# A nanobody against acylphosphatase, swap by swap

The target was acylphosphatase: MNTYKLIVTGRVQKVGYRRFVIEMAETLGYRGYVKNTTDGNVEVVINASYEEDLEFFISKLYDGSMFSHVEDVTCQKIDSCIFRSFEKRS

The starting binder was a nanobody: QVQLVESGGGLVQPGGSLRLSCAASGFDELPVDVLEGGWFRQAPGQGLEAVAAIDLDFDFSYYADSVKGRFTISRDNSKNTLYLQMNSLRAEDTAVYYCAADARPRGSPGSRILYWGQGTLVTVSS

Predicted starting complex, target first:
Amino acid sequence: MNTYKLIVTGRVQKVGYRRFVIEMAETLGYRGYVKNTTDGNVEVVINASYEEDLEFFISKLYDGSMFSHVEDVTCQKIDSCIFRSFEKRS
Amino acid sequence: QVQLVESGGGLVQPGGSLRLSCAASGFDELPVDVLEGGWFRQAPGQGLEAVAAIDLDFDFSYYADSVKGRFTISRDNSKNTLYLQMNSLRAEDTAVYYCAADARPRGSPGSRILYWGQGTLVTVSS
Repeated sequence: MNTYKLIVTGRVQKVGYRRFVIEMAETLGYRGYVKNTTDGNVEVVINASYEEDLEFFISKLYDGSMFSHVEDVTCQKIDSCIFRSFEKRS
Repeated sequence: QVQLVESGGGLVQPGGSLRLSCAASGFDELPVDVLEGGWFRQAPGQGLEAVAAIDLDFDFSYYADSVKGRFTISRDNSKNTLYLQMNSLRAEDTAVYYCAADARPRGSPGSRILYWGQGTLVTVSS
């Protein structure tokens, strides 16, 4: 089980994007969190055991909410932290 | 061939209510999946503002802060119709309201197409 930090850039704050991420992650069974960053981006941290699950999650991040527009998603493997749910952090 | 037709706009006093409807047609013939339906508005001299949307795959709704608790978006799949219930209307809600549908072409998962209605005018006058 690996932990990945994703940074989503674009028009992604104040457009329903975090709610989209929470609902998508809960429906599809991903664990982690989402929060806004102070520089106008969205940070998403997830657990994934397989690269295929990570790639699928990233593809769904690009779908986004109706009001959002994702320009880029960066991905970094970070120190392991296992989550029991998917939650909103501020 | 795709049509989004808004109705239900009009003149209403502050504190009143209106229900906007958006009837959709023409999507069945296209190789697209409609992902979301929503409402935008534009007041005179202002930019376009997102008001409310509903995600059709994950079945959740979201709202602009300015309308939370007052507006409710909903849908009736049997009629291919999207609704916006607007309660406790204020003068600042005066705008042309546009229905929109966000679709994805099959075979192109990263692409999105927005379809727009013609708009319906809502005037809140005191």

Residues are numbered sequentially along each chain, not by an antibody scheme. All structures and outcomes here were computed rather than measured, and real binding may differ.

The site on the target had two main parts: a helical face bearing R19, F20, E23, M24 and T27, and a loop after D63 that presented S65, M66 and F67. Binder F58 and F60, in CDR2, lay against the helix. Binder E36, F40, A50, A53 and Y62 gathered around the loop, while R104 and R112 reached target D63 from CDR3.

Each round made swaps in the best binder so far, the incumbent. They were carried forward only if the variant scored above it.

## Round 1: E36V, A53M, F60K

E36, in CDR1, hydrogen-bonded to the backbone of target M66, A53 touched target M66 and F67, and F60 rested on target F20 and E23. The variant scored below the starting design and could not be placed reliably. Losing a hydrogen bond and a ring, or crowding the loop with methionine, may have been responsible.

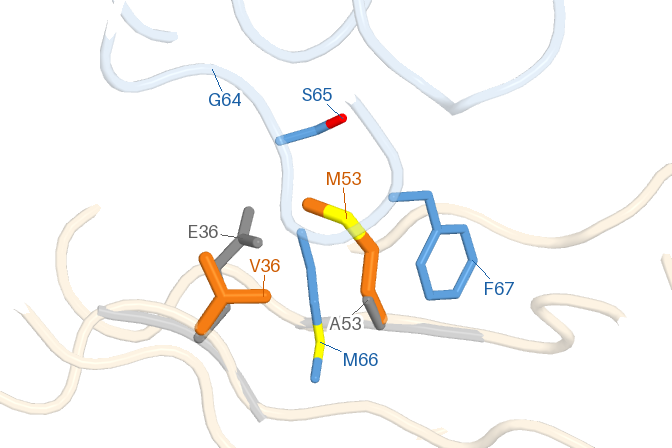
A53M and E36V overlaid on the earlier pose near target S65, M66 and F67, with old side chains gray, new ones orange and target residues blue. These views use one predicted model apiece and draw its polar contacts as dashes; only those that persist from model to model count as bonds in the text.

## Round 2: F58Y, Y62R

F58 touched target M24, T27 and K60. Y62 lay against target G16, S65 and F67 and bonded to the M66 backbone. Predicted affinity decreased, and no dependable pose emerged. Flexible, charged arginine probably replaced the ring at 62 poorly.

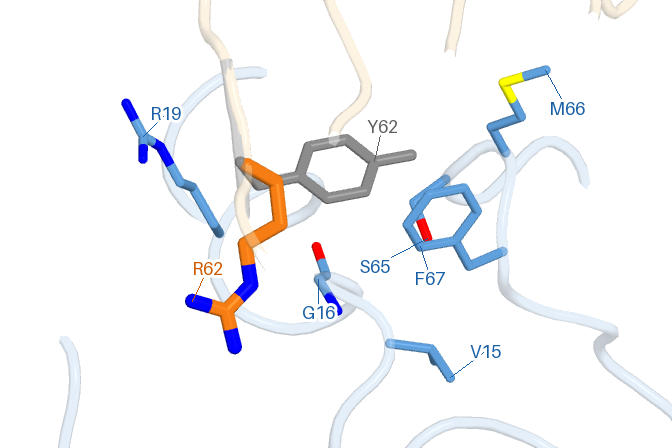
Y62R on the earlier pose, near target G16, S65, M66 and F67.

## Round 3: S61N, R104H

The backbone of S61 hydrogen-bonded to target R19, and R104 formed a salt bridge with target D63. The swaps were predicted to destabilize the complex, leaving its geometry uncertain. Histidine, shorter and mostly neutral, was unlikely to preserve that bridge.

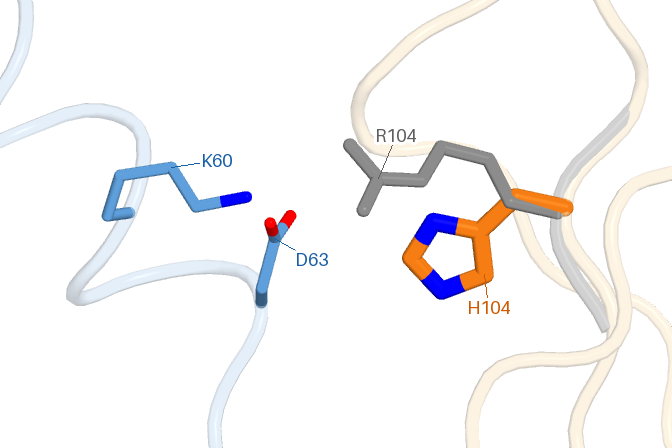
R104H on the earlier pose, beside target K60 and D63.

## Round 4: S61W, R112I

S61 contacted target R19, while R112 donated hydrogen bonds to the target backbone at D63 and S65. This pair scored below the incumbent, without a convincing pose. An isoleucine side chain cannot donate such bonds, and tryptophan may have been too bulky.

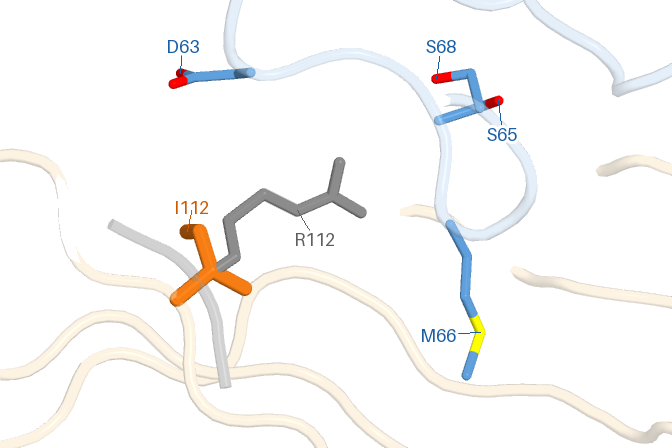
R112I on the earlier pose, near target D63, S65 and S68.

## Round 5: E36D, G37M, S108R

E36 touched target S65 and M66, G37 grazed M66, and S108 had no lasting partner. Predicted affinity increased, and all three swaps were kept. D36 retained the bond to the target M66 backbone, and binder D102 now also packed against M66. The shorter acid may have let the loop settle better, but M37, still marginal, or R108, still unengaged, could have helped indirectly.

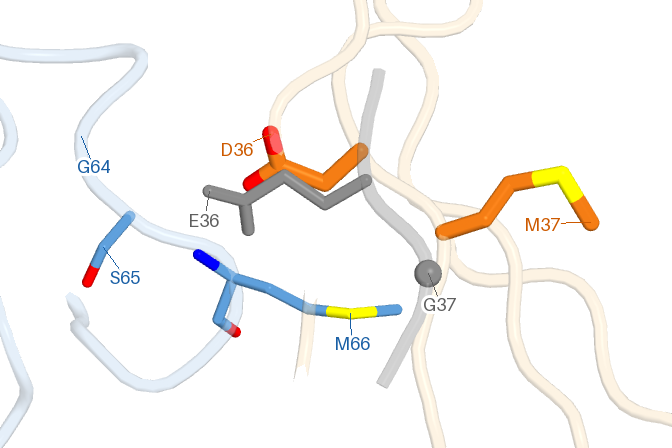
E36D and G37M beside target G64, S65 and M66.

## Round 6: D55N, F58Y

D55 brushed target F20, and F58 by now touched target F20, M24, T27, L28 and K60. The variant scored far above the incumbent and replaced it. N55 remained peripheral, while Y58 covered target F20, E23, M24 and T27. A ring with a polar tip plausibly suited this partly polar face, though removing the charge at 55 may also have mattered. In hindsight, Y62R looked the likelier cause of the round 2 loss.

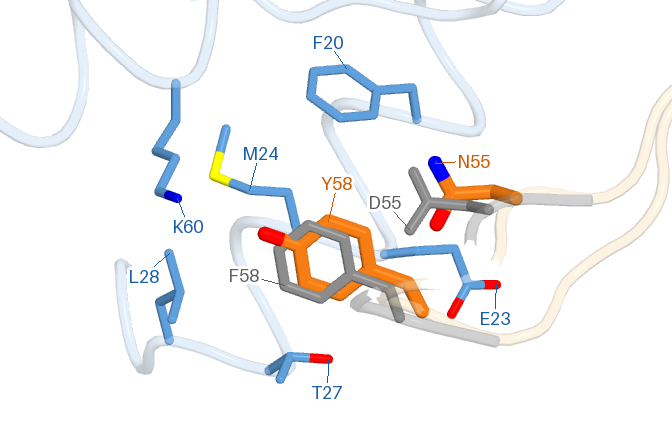
F58Y and D55N with target F20, E23, M24 and T27.

## Round 7: D57I, Y58F, D102A

D57 had no regular contact, Y58 lay on the target helix, and D102 met target M66. Predicted affinity decreased. I57 found no partner, F58 lost target E23, and A102 hardly reached M66. Thinner packing on either part of the site could explain the decline.

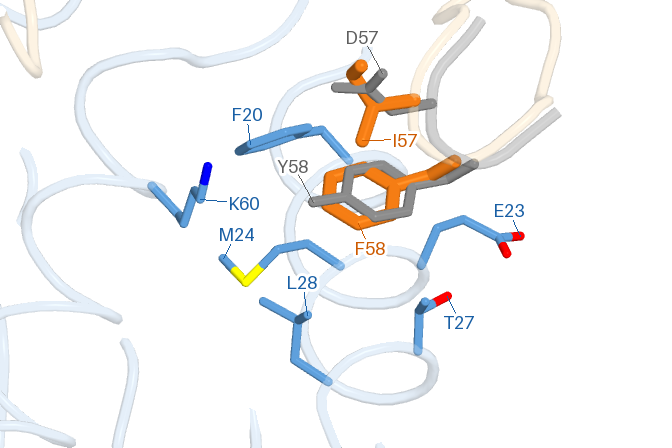
Y58F and D57I with target F20, E23, M24 and T27.

## Round 8: L35V, D36T, F60L

L35 touched target D63, D36 touched target M66, and F60 spanned target R19, F20 and E23. The result fell far below the incumbent, with no trustworthy placement. Smaller side chains at 35 and 60 may have left gaps, compounding the loss of the acid.

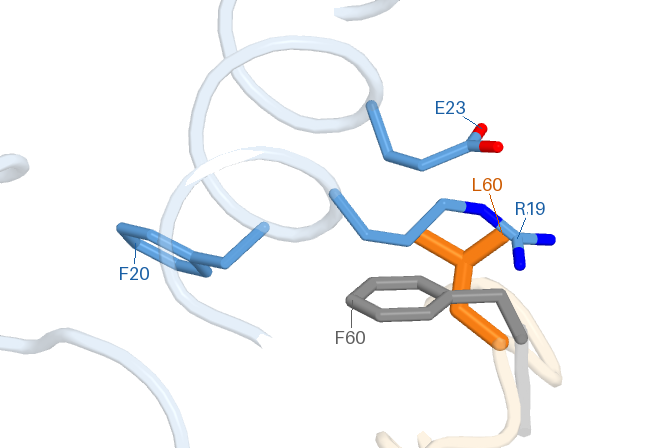
F60L on the earlier pose, against target R19, F20 and E23.

## Round 9: Y62R, D102L, R112I

All three old residues held the target loop: Y62 bonded to the M66 backbone, D102 packed against M66, and R112 bonded to the backbone at D63, S65 and S68. Predicted affinity decreased sharply, and the pose became uncertain. Removing two hydrogen-bonding anchors together was the likely cause.

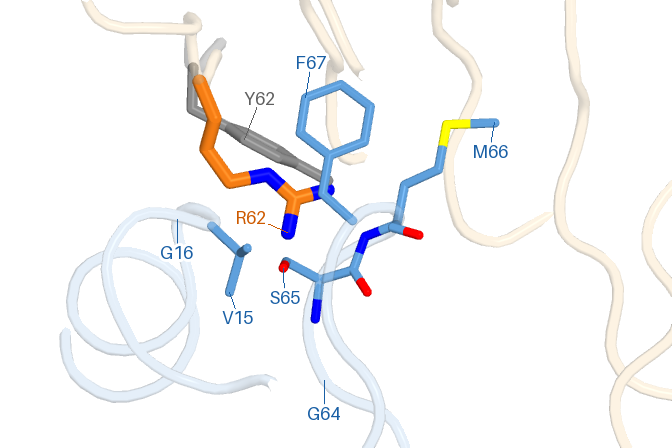
Y62R on the earlier pose, facing target S65, M66 and F67.

## Round 10: D36I, Y58E

D36 sat against target M66, and Y58 against the target helix. The swaps were predicted to destabilize the complex severely, and no clear arrangement remained. Glutamate probably gave up ring packing while bringing a like charge toward target E23, and isoleucine offered the loop no polar group.

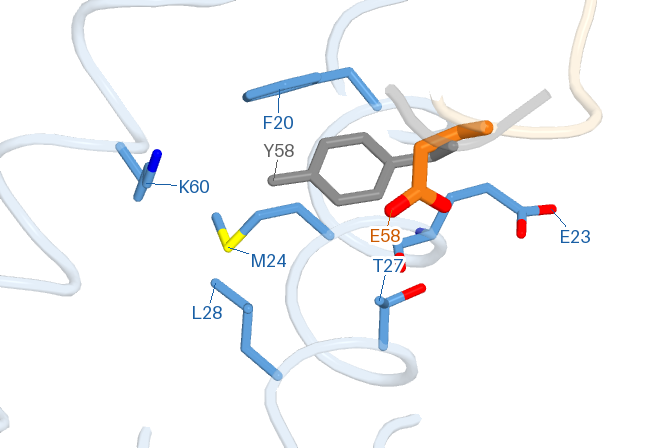
Y58E on the earlier pose, near target F20, E23, M24 and T27.

## Round 11: L35Y, G38F, D102E

L35 contacted target D63, while G38 skimmed target M66 and D102 rested on it. The variant scored far below the incumbent. It was modelled in a different pose, with Y35 on target Y50, F38 on target M1 and I82, and E102 salt-bridged to target R31. The added bulk may have shut the loop out of its former place.

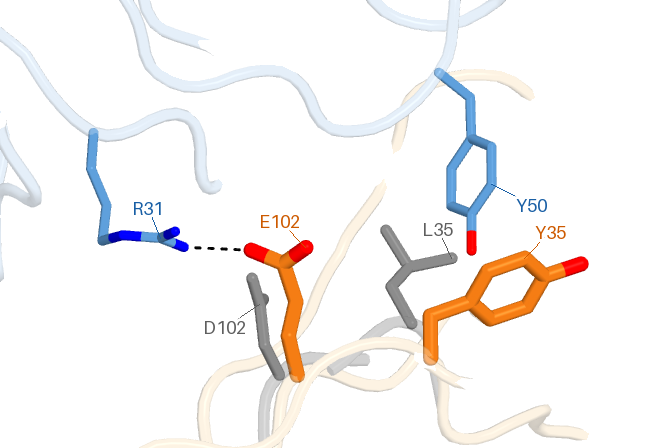
L35Y and D102E near target R31 and Y50, with the old binder laid onto the new pose.

## Round 12: D36M, D102W

Both aspartates touched target M66. Predicted affinity decreased greatly, and new contacts could not be assigned with confidence. Two larger side chains may have overfilled the space around that methionine.

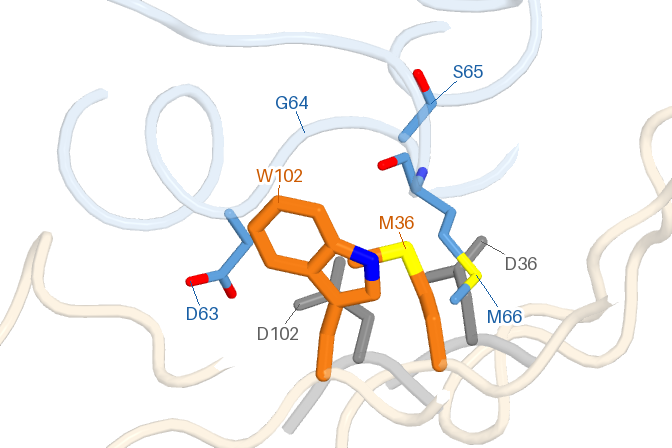
D36M and D102W with target D63, S65 and M66.

## Round 13: F60T, D102R, R104T

F60 lay on the target helix, D102 touched target M66, and R104 paired with target D63 near the like-charged K60. This combination scored below the incumbent. T60 lost target F20, and T104 made no stable contact. R102 gained bonds to the target backbone at D63 and G64, but binder Y62 shifted toward target K14 and V15, and both it and binder F40 let go of M66. The new bonds apparently did not repay these losses.

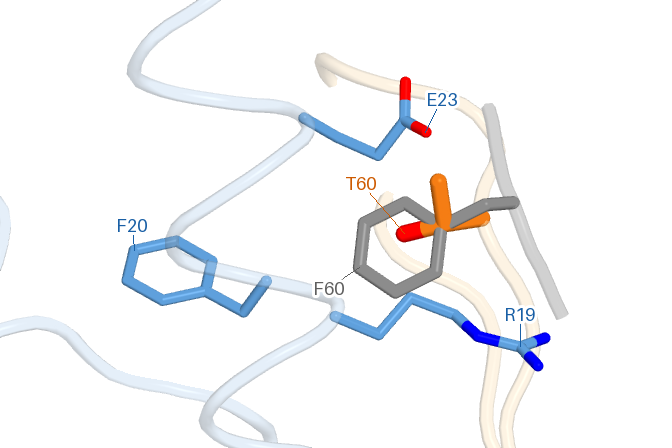
F60T beside target R19, F20 and E23.

## Round 14: Y58A, L114T

Y58 covered the target helix, whereas L114 only just reached target M66. Strong destabilization was predicted, with no settled pose. Stripping away the ring at 58 seemed the larger sacrifice, although neither swap was tested alone.

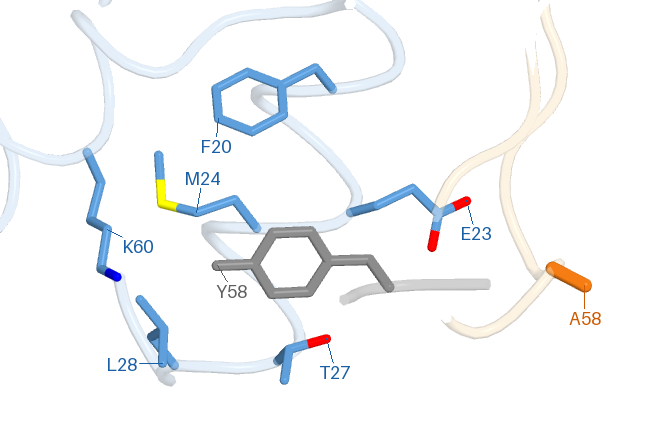
Y58A on the earlier pose, near target F20, E23, M24 and T27.

## Round 15: D36L, F60W

D36 adjoined target M66, and F60 lay over target R19, F20 and E23. The variant scored far below the incumbent, and its position was unresolved. Tryptophan may have been too large for this patch, or leucine a poor partner for the loop backbone.

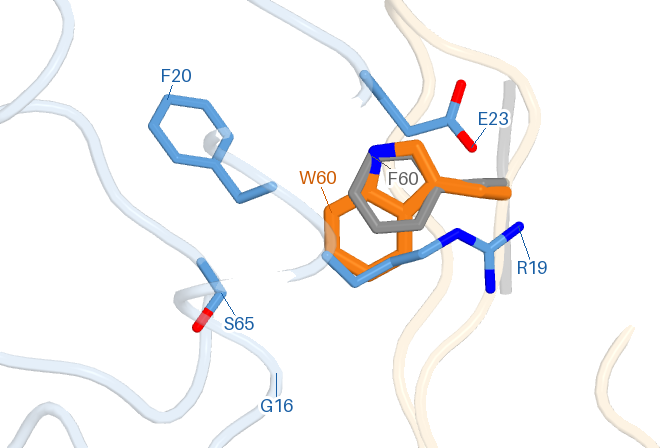
F60W on the earlier pose, near target R19, F20 and E23.

## Round 16: D102L, L114F

D102 packed against target M66, which L114 merely grazed. The swaps were predicted to stabilize the complex, and both entered the incumbent. L102 and F114 each packed against M66, and binder R112 added packing on target D63. A more hydrophobic surround probably suited the methionine. D102L had also featured in round 9, suggesting that its companions caused that loss.

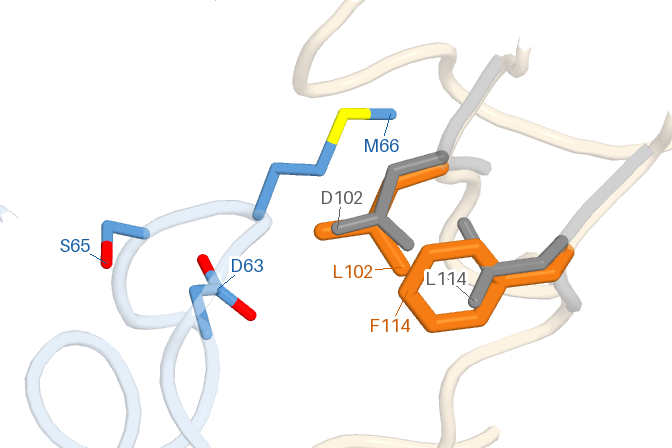
D102L and L114F around target D63, S65 and M66.

## Round 17: Y58L, S61Y

Y58 touched target F20, E23, M24 and T27, and S61 lightly met target R19. Predicted affinity decreased steeply. Yet L58 kept the same partners, and Y61 lost only a marginal one, so the contacts did not explain a drop this large.

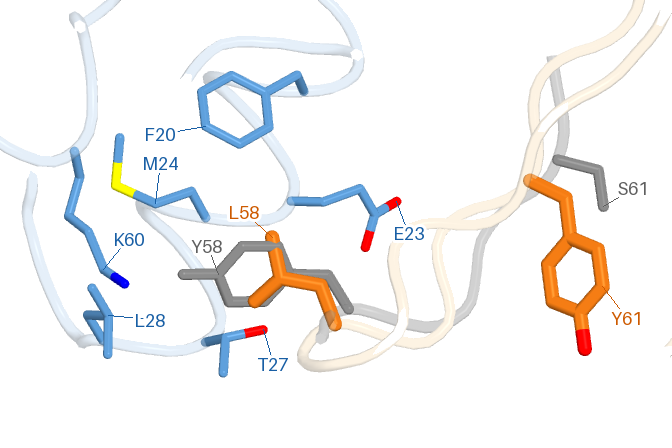
Y58L and S61Y with target F20, E23, M24 and T27.

## Round 18: D33E, D36G, L102A

D33 had no consistent partner. D36 and L102 both touched target M66, with D36 also bonding to its backbone. The variant scored below the incumbent. E33 stayed unengaged and A102 still touched M66, but G36 scarcely did. Binder F40 and Y62 also lost M66, with Y62 moving toward target V15 and G16, which suggested a loosened hold on the loop.

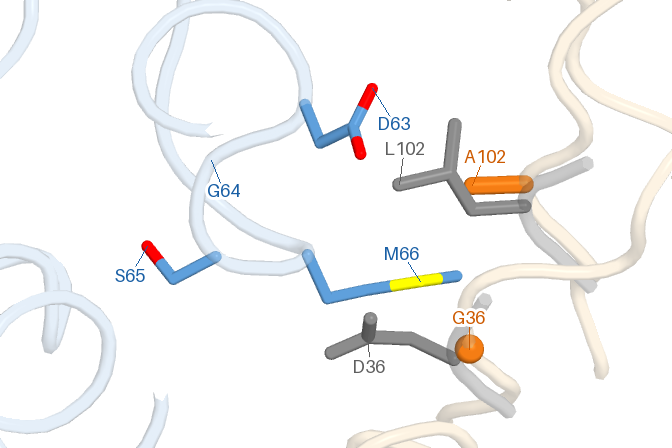
D36G and L102A beside target D63, S65 and M66.

## The resulting design and what the target favors

The best design came from round 16: QVQLVESGGGLVQPGGSLRLSCAASGFDELPVDVLDMGWFRQAPGQGLEAVAAINLDYDFSYYADSVKGRFTISRDNSKNTLYLQMNSLRAEDTAVYYCAALARPRGRPGSRIFYWGQGTLVTVSS

It carried E36D, G37M, D55N, F58Y, D102L, S108R and L114F, scored far above the start, and had a confidently predicted interface.

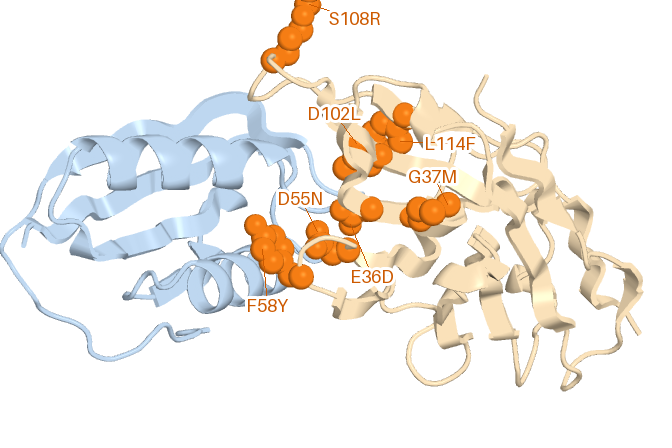
The final complex, with the target pale blue, the binder pale orange and side chains that differ from the start as orange spheres.

On the target loop, the predictions favored hydrophobic packing bordered by polar anchors. Binder F40, A53, L102 and F114 surrounded target M66, while binder F40, A50, A53 and Y62 met target F67. A short acid at binder position 36, tyrosine at 62 and arginine at 112 bonded to the target backbone. Arginine at 104 and leucine at 35 engaged target D63.

On the target helix, they favored two aromatic binder residues, tyrosine at 58 and phenylalanine at 60, both lying on target F20 and E23.

They disfavored non-aromatic residues at 58, replacing F60, removing the polar anchors, and crowding the loop with large rings at 35, 38 or 102. Because swaps always came in groups, each of these preferences remains an inference.